Engineer: The target is the Tat pathway signal protein from Brevundimonas: MTGGSGGGGGGARQTYIQIGTSTANFSRAGGRRGVLTVETGLDVADTDLHARALQSAPRLRAAYNTVITRVAAGLRGDSPPDVERLARELQAATDQALGRAGARFLLGTVMAF

The starting minibinder is: GKLPLPGDPNDPDFKKAVEELKKRGFKIKIVDSAEKYEEELKKYPNPEGYLYMFDKKGRPIFIAFLDKDGMLVALPYSELEKVLKLQ

In silico complex, binder last:
């Protein structure tokens, strides 16, 4: 996610990683198409895990797309998205993709239009 | 149920988020209580959509719904963190 700039010096390290934005279609009331859009990121304090998460970003995005597609399939067009479930399932996908806990999954913007 | 406490509309993070949404083309109406948010929402049994925004610490900045006229009705919202198990 990060560009090549900002390599560490002797000071505080950037722990946040922007993973990306995932979208999935859902069915609204009356059959109209809705789009669930989820911005995703991680906060990773451990230096080695942080490096692994950066290297794993494409795999994380793919895992998140799968989760978000599944959640969107269960949306009803007149109800808000279940952000607690979404965050919980995306955290689980993060831990599975990285092979351990320690990368804290963070929602950004969640839109269901 | 317990009403959520509204967040601070003067919070720099909330103001920045609102400005970013305006740059993306949204019109925004800010309400200052959960009761007013629910009053507005009741006018639209089928809102055009919903929006949540969180900061980089996982805290909710606001919740919003999109009305039929393309307006985001937004509540600065700090209680959501207590019900989200994202710590």
């Amino acid at each position: 996610m990060t560009g090549g700039s900002g390599g560490g010096g002797g000071g505080a390290r950037q722990t946040y990683i922007q993973i990306g934005t995932s979208t999935a279609n859902f069915s609204r009331a009356g059959g109209r198409r809705g789009v669930l859009t989820v911005e995703t990121g991680l906060d990773v304090a451990d230096t080695d895990l942080h490096a692994r998460a950066l290297q794993s970003a494409p795999r994380l995005r793919a895992a998140y797309n799968t989760v978000i597609t599944r959640v969107a399939a269960g949306l009803r067009g007149d109800s808000p998205p279940d952000v607690e479930r979404l965050a919980r399932e995306l955290q689980a996908a993060t831990d599975q993709a990285l092979g351990r806990a320690g990368a804290r999954f963070l929602l950004g913007t969640v839109m269901a239009f | 149920g317990k009403l959520p406490l509204p967040g601070d509309p003067n919070d720099p993070d909330f103001k920045k988020a609102v400005e970013e949404l305006k740059k993306r083309g949204f019109k925004i109406k800010i309400v200052d209580s959960a009761e007013k948010y629910e009053e507005e929402l009741k006018k639209y049994p089928n809102p055009e959509g919903y929006l949540y925004m969180f900061d980089k610490k996982g805290r909710p900045i606001f919740i919003a719904f999109l009305d039929k006229d393309g307006m985001l009705v937004a509540l600065p919202y700090s209680e959501l963190e207590k019900v989200l198990k994202l710590q």

Analyst: All structures and binding outcomes here are computed, not measured in a lab.

Engineer: Is the F54L/Q87M variant a stronger binder than the starting template?

Analyst: No, it is predicted to be far weaker. Binder F54, in strand 2, rests against target V83 and L107 and forms a backbone hydrogen bond with G108. Leucine keeps only a packing contact with G108, perhaps lacking the ring's reach. Binder loop residue 87 loses a faint contact with target R104, and the binder also loses packing against target P81.

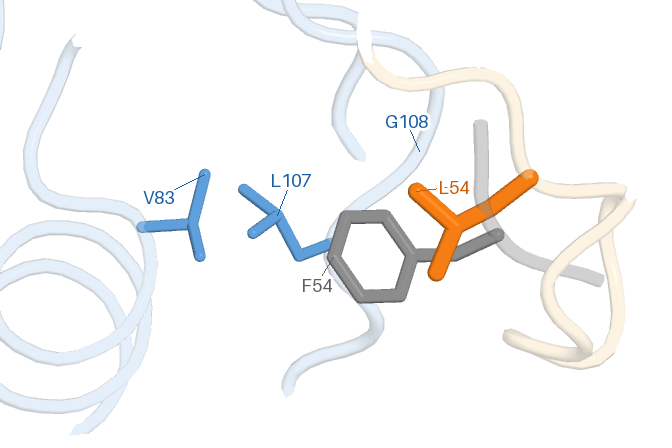
F54L beside target V83, L107 and G108, with the old side chain gray, the new one orange and target residues blue. Only one of the repeated predictions is pictured each time, with dashes for its possible hydrogen bonds; the text follows the consensus of the predictions, so the two can differ.

Engineer: Verdict on G49I/Y50F?

Analyst: Highly detrimental in the prediction, with no reliable placement of the binder. In strand 2, binder Y50 lies against target S79, P80 and P81 and pairs its backbone with A112, while G49 grazes the target. Either the lost hydroxyl or the added bulk at 49 could be responsible.

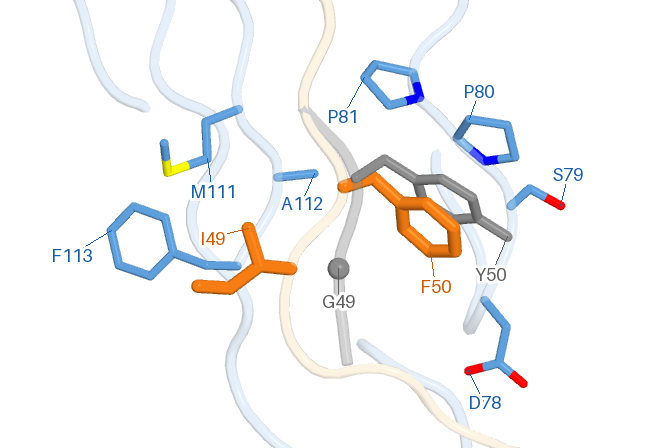
G49I/Y50F with target D78 to P81 and M111 to F113.

Engineer: Is Y50E/L86I going to bind the target worse?

Analyst: Yes, far worse by prediction, and again the binding position is uncertain. Binder L86, in helix 3, has no consistent target contact, so suspicion falls on Y50E. A charged glutamate seems a poor substitute for a ring lying against the target's prolines.

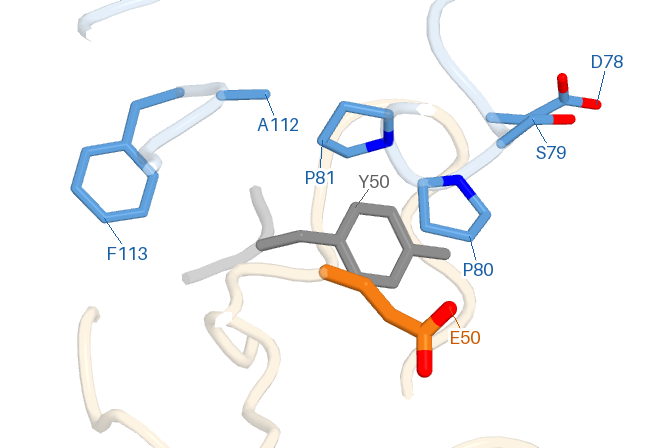
Y50E overlaid on the template's pose, near target S79, P80 and P81.

Engineer: Would ordering Y50L/L86Y give me a better binder than I have now?

Analyst: No, expect a much worse one, with no trustworthy docking. Leucine offers target P80 and P81 a hydrophobic side chain but no flat face, so greasiness alone may not suffice. The accompanying replacement at binder 86 prevents a clean test.

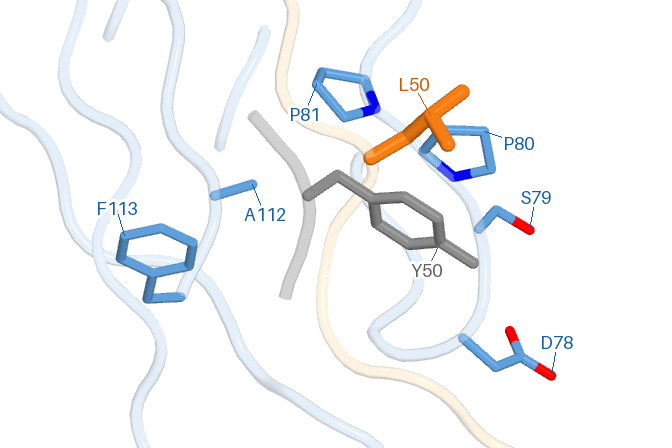
Y50L superimposed on the template's pose, near target S79, P80 and P81.

Engineer: Does G49Y/L66M strengthen the binder's hold on the target?

Analyst: No, modelled binding gets much weaker. The new tyrosine reaches target M111 and F113, but the binder shifts. Its F26 and its strand 3 residue 66 both leave F113, and its E48 loses target R28 and R32. A new salt bridge from binder R24 to target E39 does not compensate. The bulk at 49 may displace more than it adds.

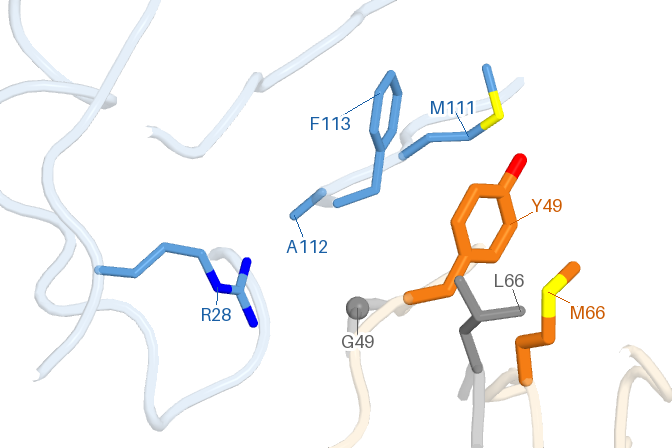
G49Y/L66M with target R28, M111, A112 and F113.

Engineer: Does D55L/L86Y strengthen or weaken the complex?

Analyst: It is predicted to weaken it greatly. Binder D55, in a loop, only brushes target L107, and neither new side chain makes a lasting contact. Yet the binder moves, separating its Y50 from target P81 and its K56 from target Y16. Contacts at the replaced positions don't explain this.

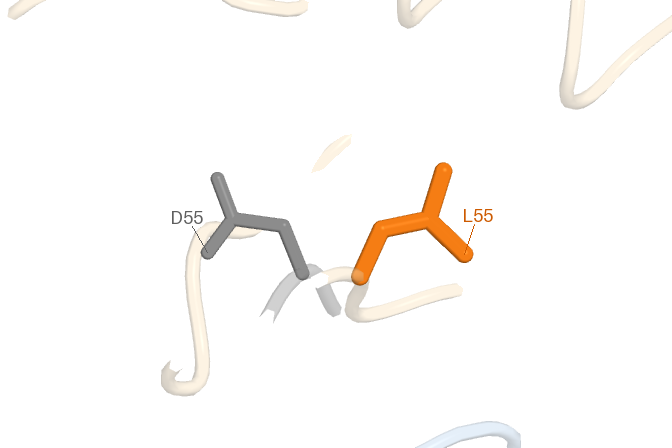
D55L, with no target residue near enough to be drawn.

Engineer: Is Y50T/L51I a stronger binder than the template?

Analyst: No, it is computed to be far weaker, and no dependable complex emerges. Binder L51 normally nestles against target T109, M111 and F113. Both replacements are beta-branched and generally suit strands, but their shapes may fail to cover these target surfaces.

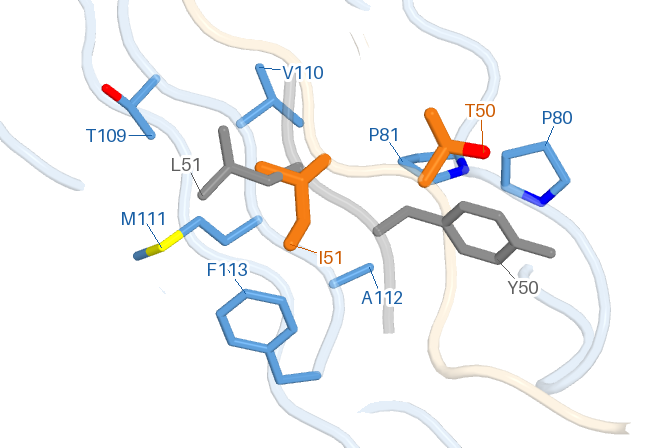
Y50T/L51I laid onto the template's pose, with target P80, P81 and T109 to F113.

Engineer: Verdict on M53N/E81R?

Analyst: Beneficial, by prediction, so this becomes the template. Binder M53, in strand 2, only skims target G108 and T109, whereas asparagine hydrogen-bonds to T109. Binder R24 also gains a salt bridge with target E39, and binder F26 meets target M111. An amide plausibly suits the polar threonine. Binder residue 81, in helix 3, has no regular contact before or after, though an indirect contribution remains possible.

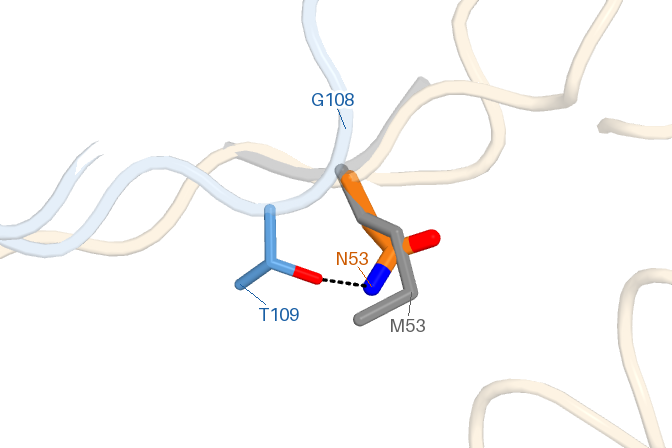
M53N beside target G108 and T109.

Engineer: Is F54M/L72M going to bind worse than this template?

Analyst: Yes, the prediction is far worse. Methionine at binder 54 keeps target L107 and G108 but misses V83, as leucine did. Binder residue 72, in strand 4, stays at the fringe of target F113, while binder F26 loses target M111. Reaching V83 may take an aromatic ring.

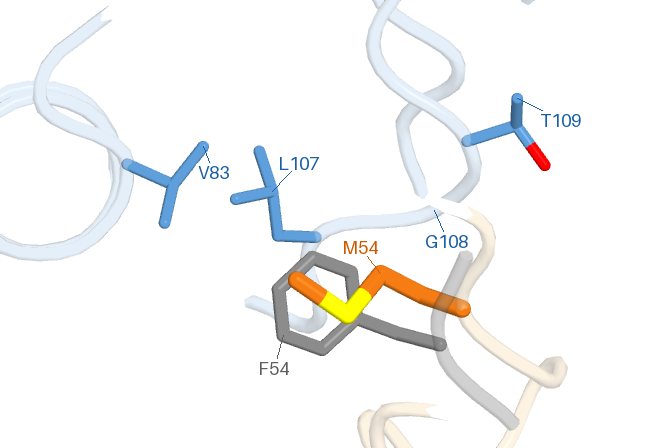
F54M with target V83, L107, G108 and T109.

Engineer: Would ordering Y52V/L80Y give me a better binder?

Analyst: Yes, a better one is predicted, and the template now carries both pairs of replacements. Valine at binder 52 gives up tyrosine's contacts with target P80 and P81, but keeps V83 and the backbone bond to V110. Binder Y80, in helix 3, just reaches target P80, and binder L3 settles against target V83, E84 and A87. The smaller valine may let the binder seat differently, but the round doesn't separate the two replacements.

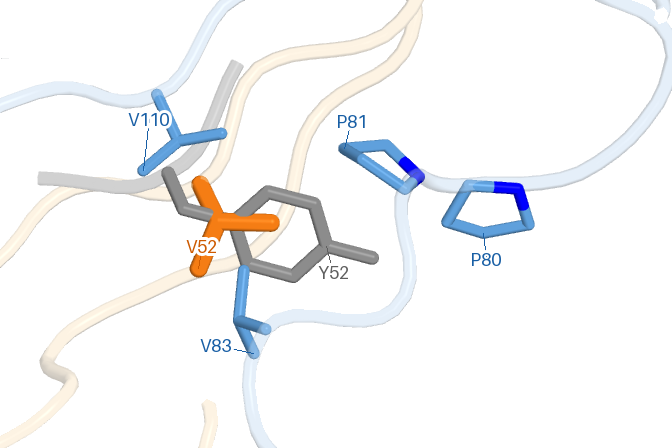
Y52V with target P80, P81, V83 and V110.

Engineer: Does R24D/E48A strengthen the hold on the target?

Analyst: No, predicted binding gets weaker. Aspartate at binder 24, in helix 1, loses arginine's salt bridge to target E39 and hydrogen bond to T109. Alanine at binder 48 keeps the backbone bond to target R28 but cannot form the salt bridge with R32. Binder L3 also loses its contacts, although binder F54 gains target V110. The lost charge pairs are a likely cause.

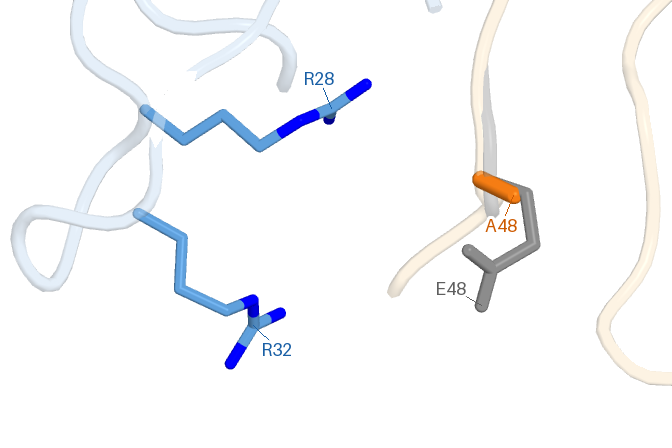
E48A beside target R28 and R32.

Engineer: Does Y50Q/K56Y strengthen or weaken the complex?

Analyst: It weakens the modelled complex greatly, leaving its arrangement uncertain. In this template, binder Y50 covers target D78, S79 and P80, while binder loop residue K56 only grazes target L106. Glutamine can hydrogen-bond but has no ring, which may be the larger problem.

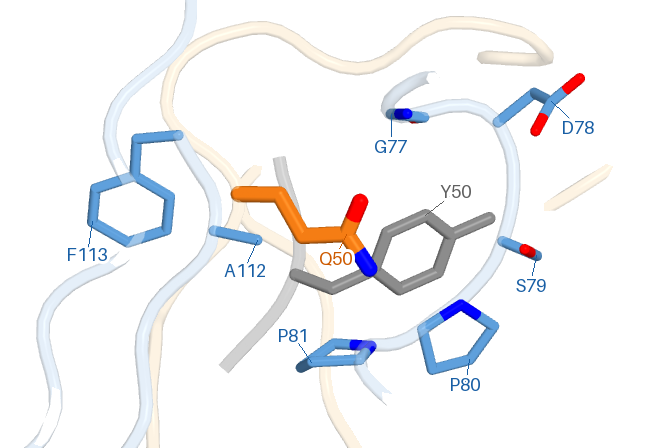
Y50Q overlaid on the template's pose, near target G77 to P81.

Engineer: Is F26L/F54Y a stronger binder than the template?

Analyst: No, it is expected to be weaker. Leucine at binder loop position 26 loses phenylalanine's contact with target F113, although binder L72 now lies against that ring. Tyrosine at binder 54 retains target V83, L107 and G108 and adds a backbone bond to G108. However, binder L3 leaves the target helix. Either loss could matter.

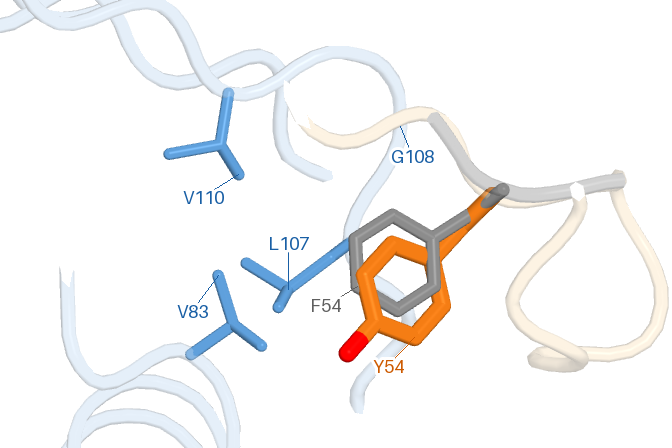
F54Y with target V83, L107, G108 and V110.

Engineer: Verdict on R24H/Y50H?

Analyst: Detrimental, as computed. Histidine at binder 24 reaches neither target E39 nor T109, and binder F26 loses target F113. Histidine at binder 50 loses target D78 but keeps S79, P80 and the A112 backbone bond. A flat ring may partly stand in for tyrosine, though phenylalanine, paired with G49I, did not preserve a reliable complex.

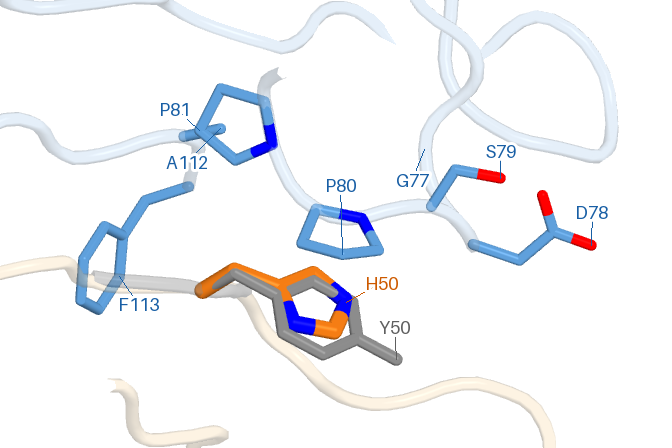
Y50H with target G77 to P81, A112 and F113.

Engineer: Is P47N/F54Y going to bind the target worse?

Analyst: Yes, it is predicted to be worse. Binder loop residue 47 goes from brushing target R28 to brushing both R28 and R32. Binder Y54 behaves as before, and again binder L3 loses target V83, E84 and A87. The repetition suggests that the added hydroxyl disturbs L3, although R24D/E48A lost those contacts too.

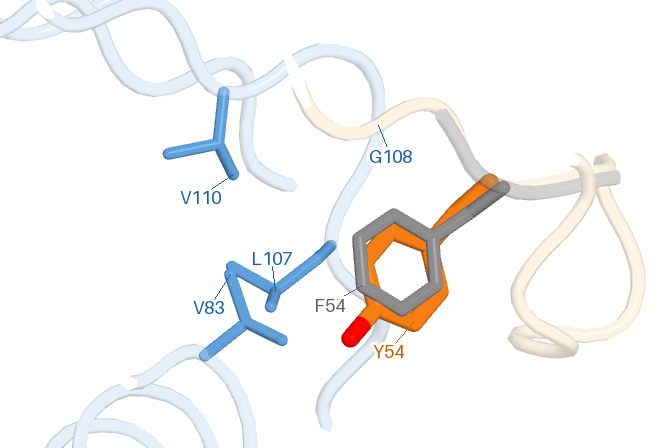
F54Y near target V83, L107, G108 and V110.

Engineer: Would ordering R24E/V52D give me a better binder?

Analyst: No, the prediction is a much worse one, with no convincing placement. Glutamate at binder 24 would put a like charge near target E39. Aspartate at binder 52 would press a charge against hydrophobic target V83, and it generally suits strands poorly. Either could undo the interface.

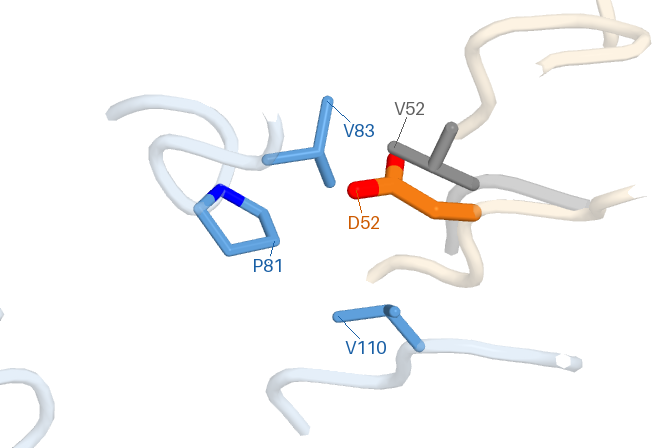
V52D laid onto the template's pose, with target P81, V83 and V110.

Engineer: Does G1L/F54A strengthen the hold on the target?

Analyst: No, computed binding gets much weaker. Binder residue 1 trades faint contacts with target E84, A87 and R88 for packing against Q91. Alanine at binder 54 retains only target G108, and binder L3 loses target A87. Leaving V83 and L107 uncovered probably outweighs the new contact.

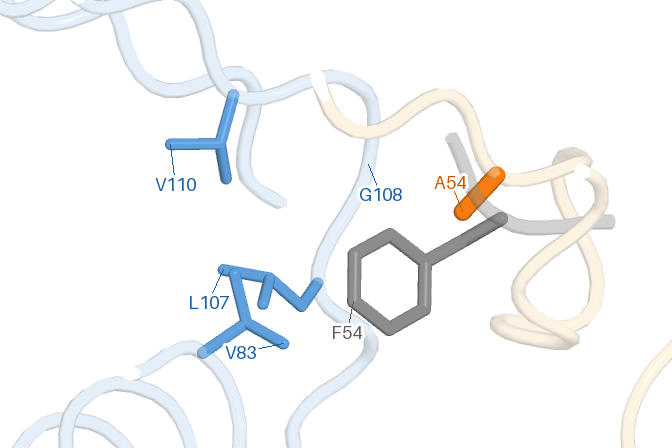
F54A with target V83, L107, G108 and V110.

Engineer: Which design is best overall?

Analyst: The template carrying Y52V/M53N/L80Y/E81R. It is predicted to bind far better than the start, with a confidently modelled interface. Its sequence is: GKLPLPGDPNDPDFKKAVEELKKRGFKIKIVDSAEKYEEELKKYPNPEGYLVNFDKKGRPIFIAFLDKDGMLVALPYSEYRKVLKLQ

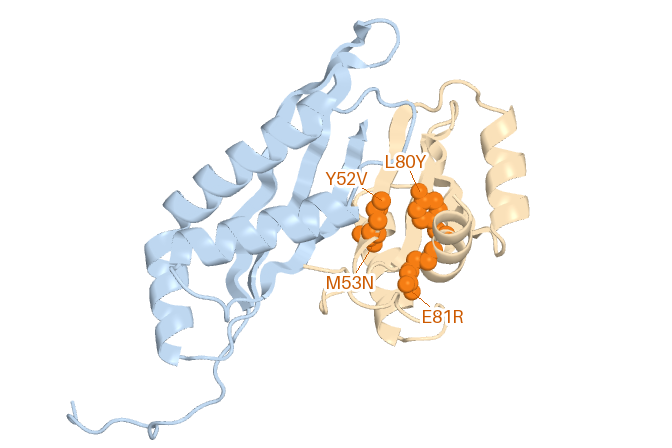
The final complex, target pale blue and binder pale orange, with side chains that differ from the start as orange spheres.

Engineer: What does this target want from a binder?

Analyst: The predictions favor a binder strand whose backbone pairs with target V110 and A112. Along it, they favor tyrosine at 50 against target D78 to P80, leucine at 51 against T109, M111 and F113, valine at 52 against V83, asparagine at 53 bonding to T109, and phenylalanine at 54 over V83 and L107.

Around that strand, binder L3 covers the target helix, and binder F26 and L66 meet target F113. Binder R24 and E48 supply opposite charges to target E39 and R32.

They disfavor replacing binder Y50 or F54, adding bulk at 49, putting a charge at 52, or losing those salt bridges. Since every round pairs two replacements, these preferences for individual positions remain inferences.